# Fitting a helical minibinder to an N-acetyltransferase domain

The starting design is a 93-residue minibinder that lays its first two helices against an N-acetyltransferase domain-containing protein from Thermoplasmatales.

Target: MKDKVVVREMSAADIDGSVDLILRLKKLNGEFDSIFVVSDKAKKDAEDRLKEAVKNPERHISLLAERGGKVLGVMLINILDRCYYLPEKEARITDFYIMPEFRRSGAGKMLISRSYEELKKRKISIITAEFPSQNLIALRFYKSLGYREIVGIYGKVLEEE

Starting design: EDEEEEEENIREDTLDYARDELEDFKEQFEELADNEDPSPEERREALEELRRDFRRLQEFLERFVRRHGVNSDDADEVRERMEELQEEFEDFV

Here is the predicted structure of the unmutated complex.
Amino acid sequence: MKDKVVVREMSAADIDGSVDLILRLKKLNGEFDSIFVVSDKAKKDAEDRLKEAVKNPERHISLLAERGGKVLGVMLINILDRCYYLPEKEARITDFYIMPEFRRSGAGKMLISRSYEELKKRKISIITAEFPSQNLIALRFYKSLGYREIVGIYGKVLEEE
Amino acid sequence: EDEEEEEENIREDTLDYARDELEDFKEQFEELADNEDPSPEERREALEELRRDFRRLQEFLERFVRRHGVNSDDADEVRERMEELQEEFEDFV
């Protein structure tokens, strides 16, 4: 009974537990590309971002998955203006992380499904996701859900020598 | 205390990612092997995608070992599983 995964909106009480998951995600990103260098301020940055997101639900959707009161996954979404294009809004998943021991539990699809419910309420018809290009688990996950590549971001680190 | 625990968490998360990726690859390979009716073009495209993904995973693991200077036993276990799957995949093709 209380062993079921529950997906719900994040509240201020969930910020500390969610920060840990966000930091795990950001550190893992560094393993996909050396451009993702996690700073000493990352914990504060995550705290500040989550506080803003919870305070501004019009521009953010912040979801979590839990089991028995333990936070096991998070999904952060920004609501963005599609300047120059129609429809005028899109939802962008900027952070999506599930603790390793729960990745085969269906929590990821539950978080996705809940995000679709929230977007339907807001009449937002475009959802996008961003993740390091070498994160093949994320790539395959989104492709299995019908997502496709829309925009590429190509980078170069400039040398000072 | 906190720096040592944090580094261990990063190593564990990275190895867990690699293990999950191998499991995902195995599932995709088994689905391709069980699909009796793909067009020849669909089959070739799926195989090429799997080859590219396998190479990316190998590179990921090699970078992990270089960056962390970690005990090679855990990385070797994942590498050996990866090599076994690669051989099975190449025999299928």
């Amino acid at each position: 009974m209380k062993d079921k995964v529950v997906v719900r909106e994040m509240s201020a009480a969930d910020i500390d537990g969610s920060v840990d998951l966000i930091l795990r995600l950001k550190k893992l990103n560094g393993e996909f590309d050396s451009i993702f260098v996690v700073s000493d301020k990352a914990k504060k940055d995550a705290e500040d971002r989550l506080k803003e997101a919870v305070k501004n639900p019009e521009r953010h959707i912040s979801l979590l998955a839990e089991r028995g009161g333990k936070v096991l996954g998070v999904m952060l979404i920004n609501i963005l203006d599609r300047c120059y294009y129609l429809p005028e809004k899109e939802a962008r998943i900027t952070d999506f992380y599930i603790m390793p021991e729960f990745r085969r539990s269906g929590a990821g699809k539950m978080l996705i499904s809940r995000s679709y419910e929230e977007l339907k309420k807001r009449k937002i018809s475009i959802i996008t996701a961003e993740f390091p290009s070498q994160n093949l688990i994320a790539l395959r996950f989104y492709k299995s859900l019908g997502y496709r590549e829309i925009v590429g971001i190509y980078g170069k680190v400039l040398e000072e020598e | 205390e906190d720096e040592e625990e944090e580094e261990e968490n990063i190593r564990e998360d990275t190895l867990d990612y690699a293990r999950d990726e191998l499991e995902d690859f195995k599932e995709q390979f088994e689905e391709l092997a069980d699909n009796e009716d793909p067009s020849p073009e669909e089959r070739r495209e799926a195989l090429e995608e799997l080859r590219r993904d396998f190479r990316r995973l190998q590179e990921f693991l090699e970078r992990f070992v270089r960056r962390h200077g970690v005990n090679s036993d855990d990385a070797d276990e994942v590498r050996e599983r990866m090599e076994e799957l690669q051989e099975e995949f190449e025999d299928f093709v």

Binder helix 1 runs past the target's Arg24, Lys27, Arg103 and Arg104, offering them acidic side chains. Helix 2 lies against the target's Glu31, and both helices reach its Phe32, Leu136 and Arg140.

All structures and outcomes here are computed, and none has been checked by experiment. Each round makes replacements in the incumbent, the best design so far, and is judged against it.

## Around the target's Arg140

Round 1. Does changing phenylalanine 25 to leucine weaken or strengthen the binder's grip?

Result: It strengthens the predicted grip, and Leu25 is carried forward. Either side chain in this helix 1 position only grazes the target's Arg140. Elsewhere, binder Asn9 and Asp13 gain contacts with the target's Arg24 and Tyr97, while salt bridges to its Arg104 and Lys143 disappear. These shifts do not clearly explain the gain.

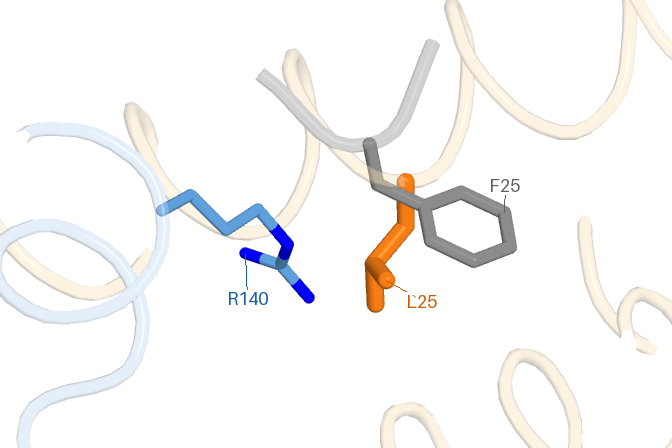
Phenylalanine 25 to leucine beside Arg140, with the old side chain gray, the new one orange and the target blue. Throughout, dashed lines are the polar contacts of just the one model drawn; only those that persist from model to model count as bonds in the text.

Round 2. Is aspartate 16 to serine, together with aspartate 53 to isoleucine, favourable for binding?

Result: Unfavourable, by prediction. Binder Asp16 rested on the target's Pro100, while Asp53, on helix 2, touched its Leu136 and formed a salt bridge with Arg140. Both charges are removed, and the variant has no reliable placement on the target.

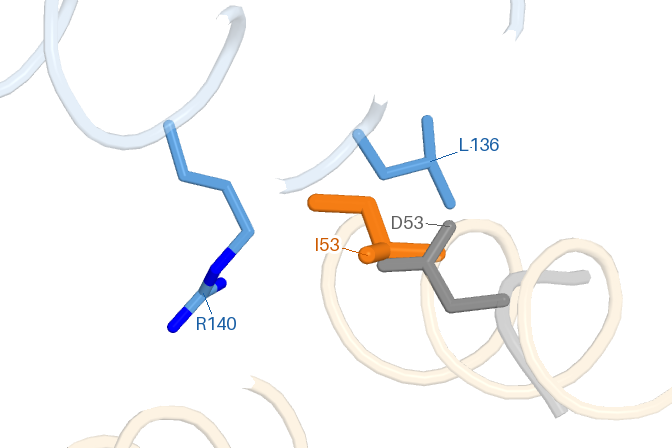
Aspartate 53 to isoleucine, with the target's Leu136 and Arg140.

Round 3. Does glutamate 21 to lysine make the binder bind better?

Result: No, predicted binding is far worse. Glu21, on binder helix 1, lay against the target's Leu136 and Ile137 and paired with Arg140. Lysine would bring a positive charge toward that arginine, which may be why no convincing complex emerges.

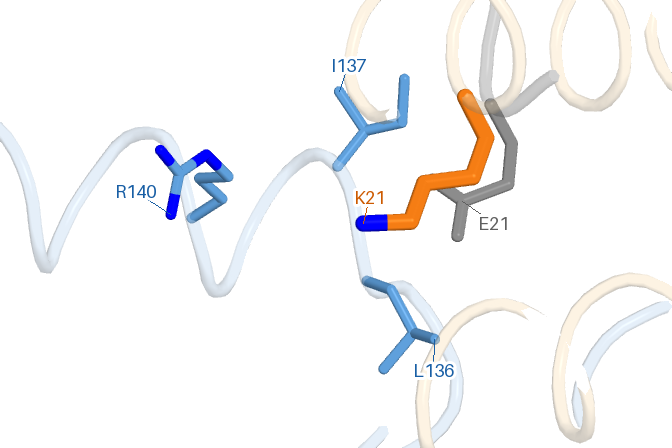
Glutamate 21 to lysine, with the target's Leu136, Ile137 and Arg140.

Round 4. Do aspartate 20 to lysine, aspartate 53 to glutamate and arginine 63 to phenylalanine give a better binder than the incumbent?

Result: No, a much poorer one is predicted, with an uncertain binding position. Binder Asp20 and Asp53 paired with the target's Arg103 and Arg140, and binder Arg63 hydrogen-bonded to the backbone of its Glu31. A reversed charge, a longer acid and a lost hydrogen-bond donor arrive together, so none can be singled out.

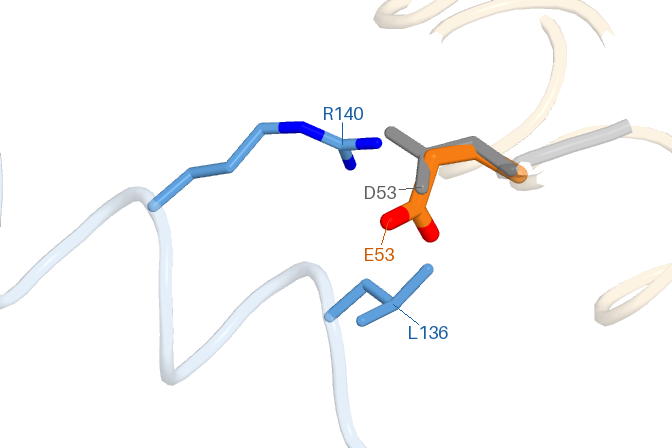
Aspartate 53 to glutamate near the target's Leu136 and Arg140, with the variant laid onto the earlier design's pose.

## The patch around the target's Phe32 and Leu136

Round 5. Does tyrosine 17 to lysine loosen or tighten the grip?

Result: It greatly loosens the modelled grip, leaving no trustworthy pose. Tyr17, on binder helix 1, set its ring against the target's Phe32 and Ile137 and hydrogen-bonded to the backbone of Leu136. A flexible, charged lysine probably cannot supply that mix of flat nonpolar surface and well-placed hydroxyl.

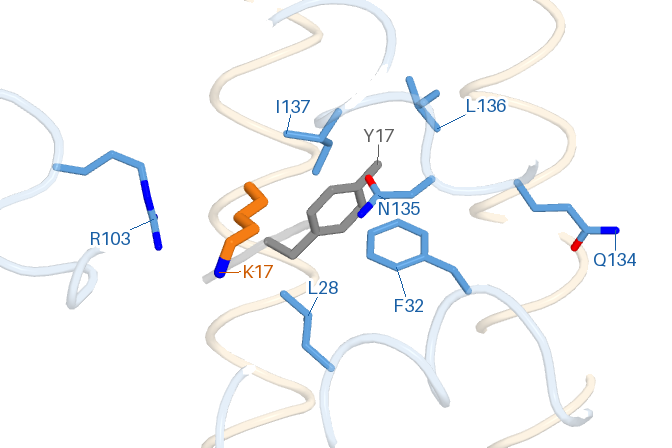
Tyrosine 17 to lysine, with target residues including Phe32, Leu136 and Ile137.

Round 6. Is aspartate 53 to isoleucine favourable on its own?

Result: It is computed to be strongly unfavourable, and the binder's placement is unresolved. Isoleucine might suit the target's Leu136, but it cannot take over the salt bridge to Arg140. This replacement alone is enough to do harm, though the contacts do not explain why round 2 suffered less.

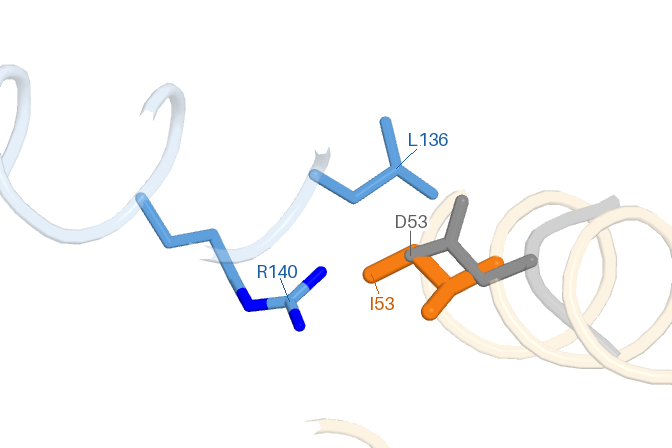
Aspartate 53 to isoleucine beside the target's Leu136 and Arg140.

Round 7. Do aspartate 24 to glutamine, aspartate 53 to glycine and phenylalanine 60 to tyrosine improve binding?

Result: No, predicted binding falls sharply, with no dependable pose. In the incumbent, binder Asp24 and Asp53 both pair with the target's Arg140, and binder Phe60 leans on its Glu31 and Phe32. Removing both acids is a plausible cause, but glycine's poor fit to helices or the added hydroxyl could contribute.

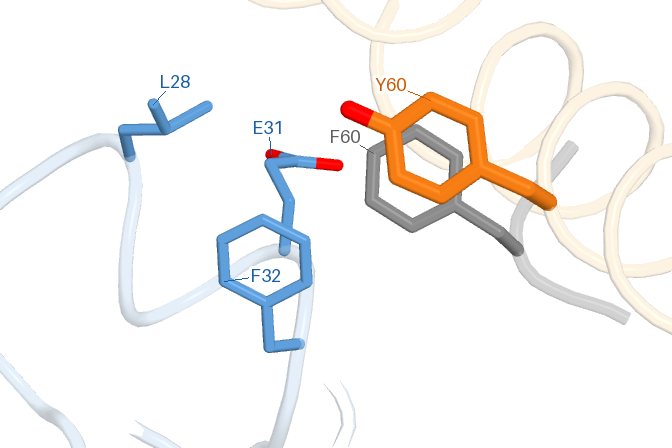
Phenylalanine 60 to tyrosine, with the target's Leu28, Glu31 and Phe32.

Round 8. Does a variant with glutamate 21 to phenylalanine, phenylalanine 60 to leucine and phenylalanine 64 to tyrosine beat the incumbent?

Result: No, it is a poorer binder by prediction, and its position is uncertain. Binder position 21 trades its partnership with the target's Arg140 for a bulky ring, and position 60 loses the ring that met the target's Phe32. Binder Phe64 only brushed the target's Glu31. The individual effects cannot be separated.

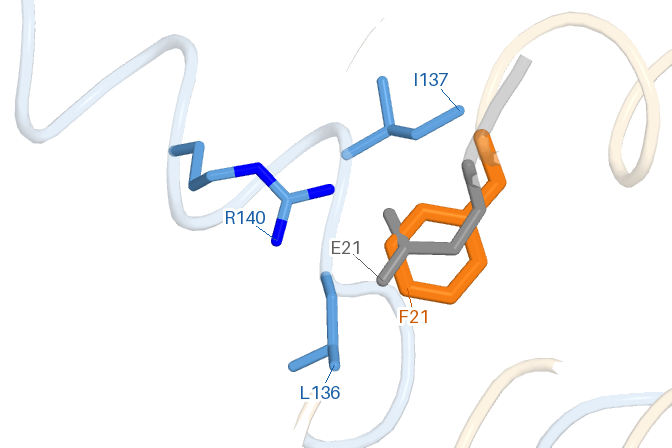
Glutamate 21 to phenylalanine, with the target's Leu136, Ile137 and Arg140.

## Polar contacts across both helices

Round 9. Does arginine 67 to lysine weaken or strengthen the grip?

Result: Neither, the predicted grip is essentially unchanged, and the incumbent stays. On binder helix 2, lysine keeps arginine's salt bridge to the target's Glu31 and also rests against it. Either positive side chain seems to serve.

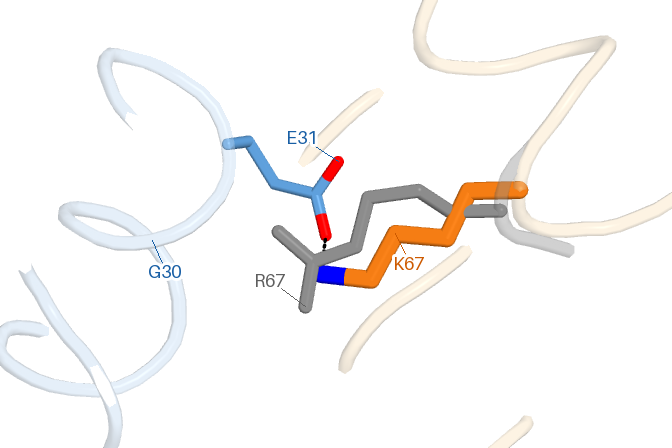
Arginine 67 to lysine, with the target's Gly30 and Glu31.

Round 10. Are aspartate 13 to threonine, aspartate 16 to glutamate and tyrosine 17 to phenylalanine favourable together?

Result: They are predicted to be very unfavourable, and no credible complex forms. Binder position 13 loses the carboxylate that engaged the target's Arg24 and Tyr97, and position 16 lengthens beside its Pro100. Phenylalanine keeps the ring but lacks a hydroxyl for the backbone of the target's Leu136. Any of these could matter.

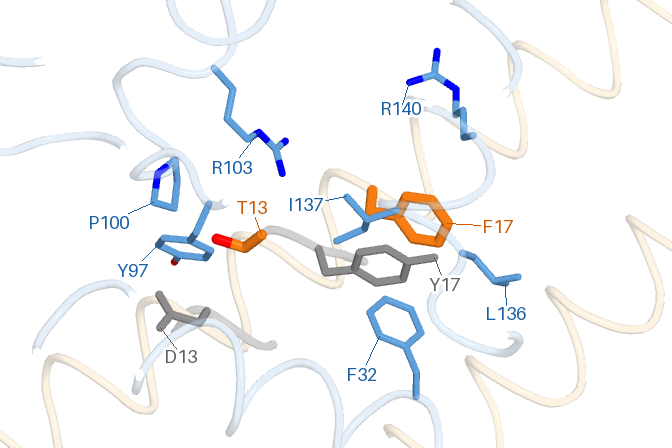
Tyrosine 17 to phenylalanine and aspartate 13 to threonine, with target residues including Phe32, Tyr97 and Leu136.

Round 11. Does aspartate 53 to glutamine help the binder bind?

Result: No, modelled binding is far worse and the pose is unreliable. Glutamine is polar, but longer and uncharged, so it cannot reproduce the salt bridge to the target's Arg140. Together with the isoleucine result, this suggests that a short acid is what fits.

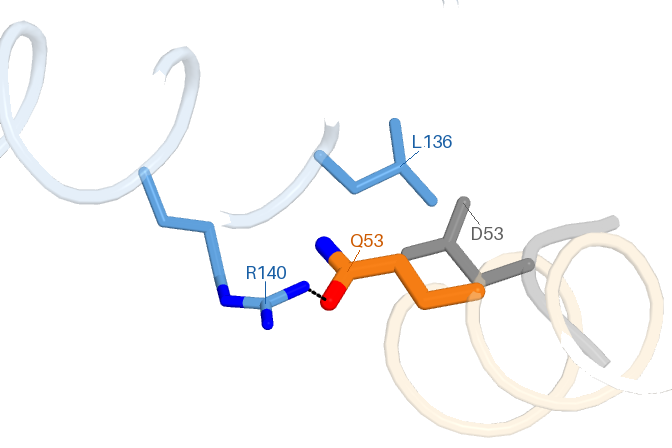
Aspartate 53 to glutamine, with the target's Leu136 and Arg140.

Round 12. Do glutamate 23 to glutamine and arginine 63 to lysine make a better binder than the incumbent?

Result: No, the two are predicted to be on par, so the incumbent remains. Binder Gln23 settles against the target's Arg104, which glutamate only skimmed. Binder Lys63 gives up the hydrogen bond to the backbone of the target's Glu31 and lightly touches Glu31 and Phe32. The changes may each be minor, or may cancel.

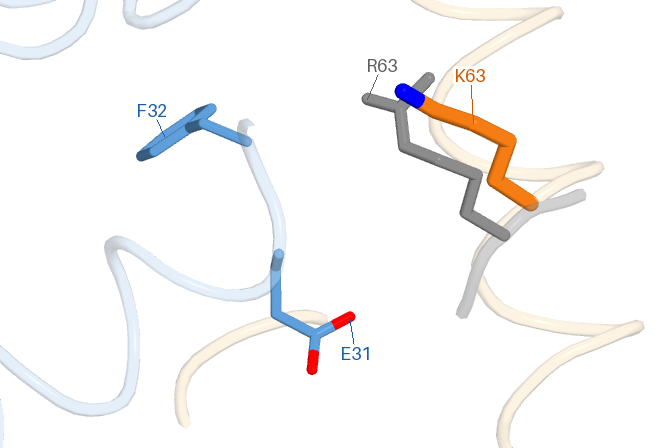
Arginine 63 to lysine, with the target's Glu31 and Phe32.

## Along helix 1 and away from the interface

Round 13. Do isoleucine 10 to leucine and arginine 56 to lysine loosen or tighten the grip?

Result: They tighten the computed grip, and both are kept. Binder Leu10 sits against the target's Lys27 as isoleucine did, while Lys56, on helix 2, meets its Leu136 more lightly than arginine did. Leucine generally suits helices better than isoleucine, but the contacts offer no clear explanation.

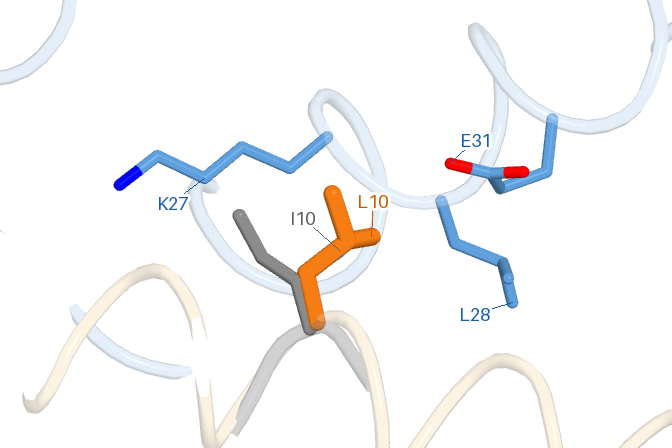
Isoleucine 10 to leucine, with the target's Lys27, Leu28 and Glu31.

Round 14. Is the combination of glutamate 1 to asparagine, glutamate 21 to leucine and aspartate 74 to alanine favourable?

Result: Favourable, by prediction, and all three join the incumbent. Binder Leu21 covers the target's Leu136 and Ile137. Binder positions 21 and 24 lose their salt bridges to the target's Arg140, which gains a hydrogen bond from binder Gln28.

Leucine may match this nonpolar patch without lysine's charge or phenylalanine's bulk. Binder positions 1 and 74 make no lasting target contact, yet their contribution cannot be excluded.

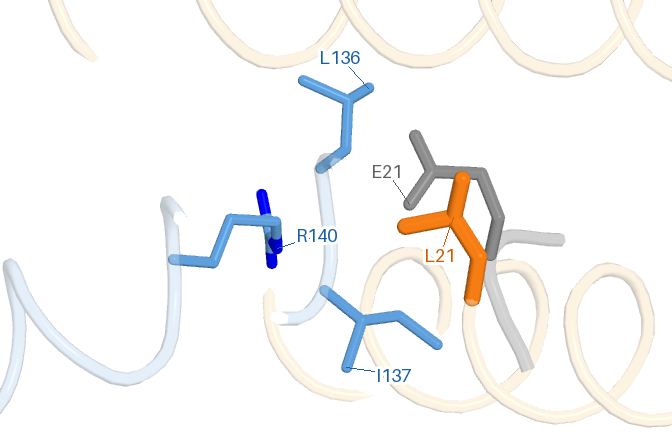
Glutamate 21 to leucine, with the target's Leu136, Ile137 and Arg140.

Round 15. Do threonine 14 to alanine, arginine 43 to lysine and alanine 75 to leucine improve binding?

Result: Yes, predicted binding goes up, and all three carry forward. Binder Thr14 pressed on the target's Glu31, whereas alanine just reaches its Leu28. Binder Leu10 now also meets both residues, and binder Glu12 pairs with the target's Arg24.

The smaller side chain may let helix 1 settle differently, although the replacements at 43 and 75, which lack steady target contacts, could also play a part.

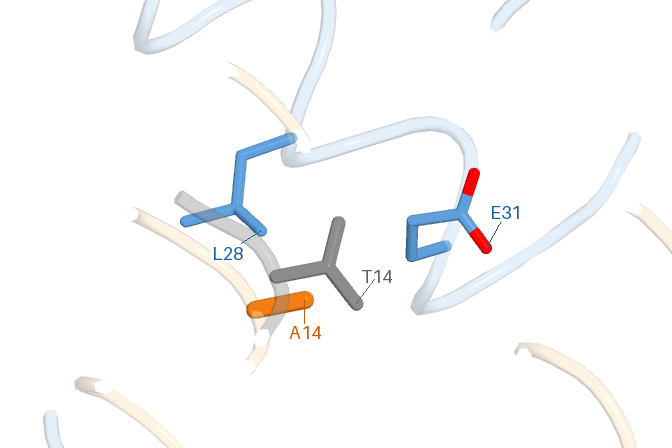
Threonine 14 to alanine, with the target's Leu28 and Glu31.

Round 16. Do glutamate 8 to glutamine and aspartate 37 to threonine produce a better binder than the incumbent?

Result: No, they are level in the prediction, and neither replacement is kept. Binder position 8, in helix 1, and position 37, in a loop, make no sustained target contact before or after, which fits the neutral outcome.

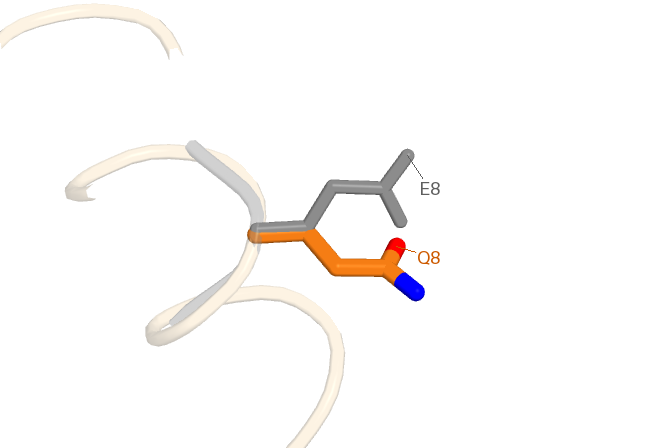
Glutamate 8 to glutamine, with no target residue close enough to draw.

Round 17. Do asparagine 9 to serine, aspartate 13 to glutamate and arginine 67 to glutamate weaken or strengthen the grip?

Result: They greatly weaken the predicted grip. Binder Ser9 still hydrogen-bonds to the target's Arg24, and Glu13 keeps the links to its Arg24, Tyr97 and Arg103, though binder Glu12 loses its salt bridge.

Binder position 67 loses its bonds to the target's Gly30 backbone and Glu31, and now puts a negative charge beside that glutamate. Repulsion is the likeliest explanation, but it is not tested alone.

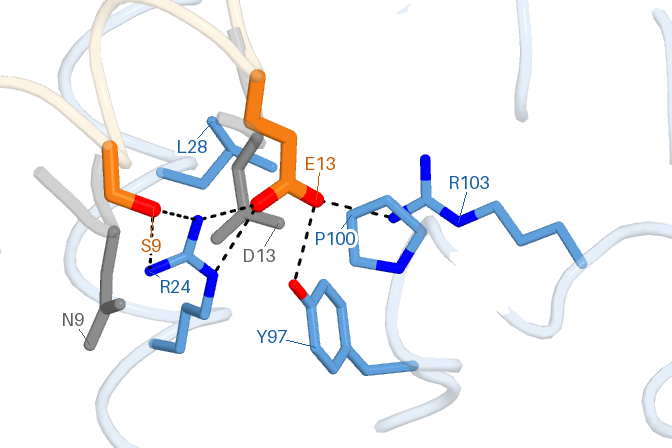
Aspartate 13 to glutamate and asparagine 9 to serine, with target residues including Arg24, Tyr97 and Arg103.

Round 18. Is aspartate 16 to glutamate, paired with tyrosine 17 to arginine, favourable?

Result: It is computed to be highly unfavourable, with no secure placement. Binder Asp16 touched the target's Pro100 and paired with Arg103. Binder Tyr17 lay against the target's Phe32, Asn135 and Ile137 and bonded to the backbone at Gln134 and Leu136. Trading that ring for a positive charge echoes round 5, though the longer acid may add to the loss.

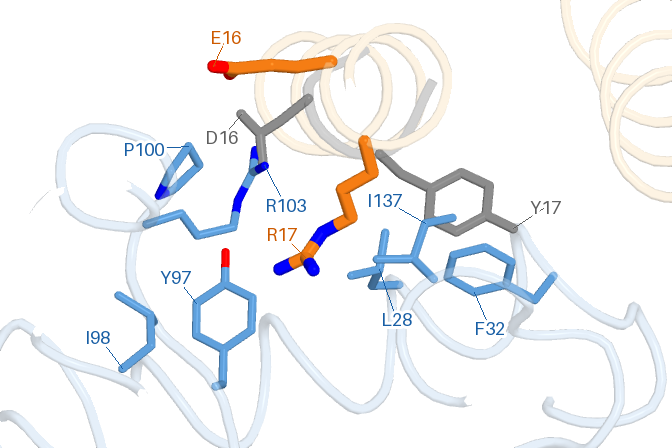
Tyrosine 17 to arginine and aspartate 16 to glutamate, with target residues including Phe32, Pro100, Arg103 and Ile137.

## The whole interface

The best design comes from round 15 and also carries the replacements from rounds 1, 13 and 14. It is predicted to bind far better than the start, with a confidently modelled interface.

Final design: NDEEEEEENLREDALDYARDLLEDLKEQFEELADNEDPSPEEKREALEELRRDFRKLQEFLERFVRRHGVNSDALDEVRERMEELQEEFEDFV

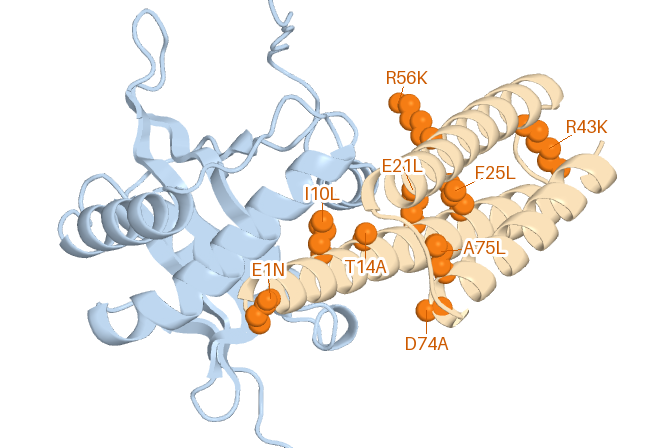
The final complex, with the target pale blue, the binder pale orange and side chains that differ from the start as orange spheres.

The predictions favour a nonpolar centre flanked by matched charges. Binder Tyr17 and Asp53 have the clearest support: an aromatic ring with a hydroxyl for the target's Phe32, Ile137 and nearby backbone, and a short acid for its Arg140.

With less direct evidence, they favour binder Leu21 against the target's Leu136 and Ile137, Phe60 against its Phe32, and Leu10 with a small residue at 14 near its Leu28. Acids at binder positions 13 and 16 meet the target's Arg24 and Arg103, while arginine or lysine at binder position 67 suits its Glu31.

The changes to avoid are a positive charge at binder position 17 or 21, the loss of aspartate at 53 and, probably, an acid at 67 facing the target's Glu31.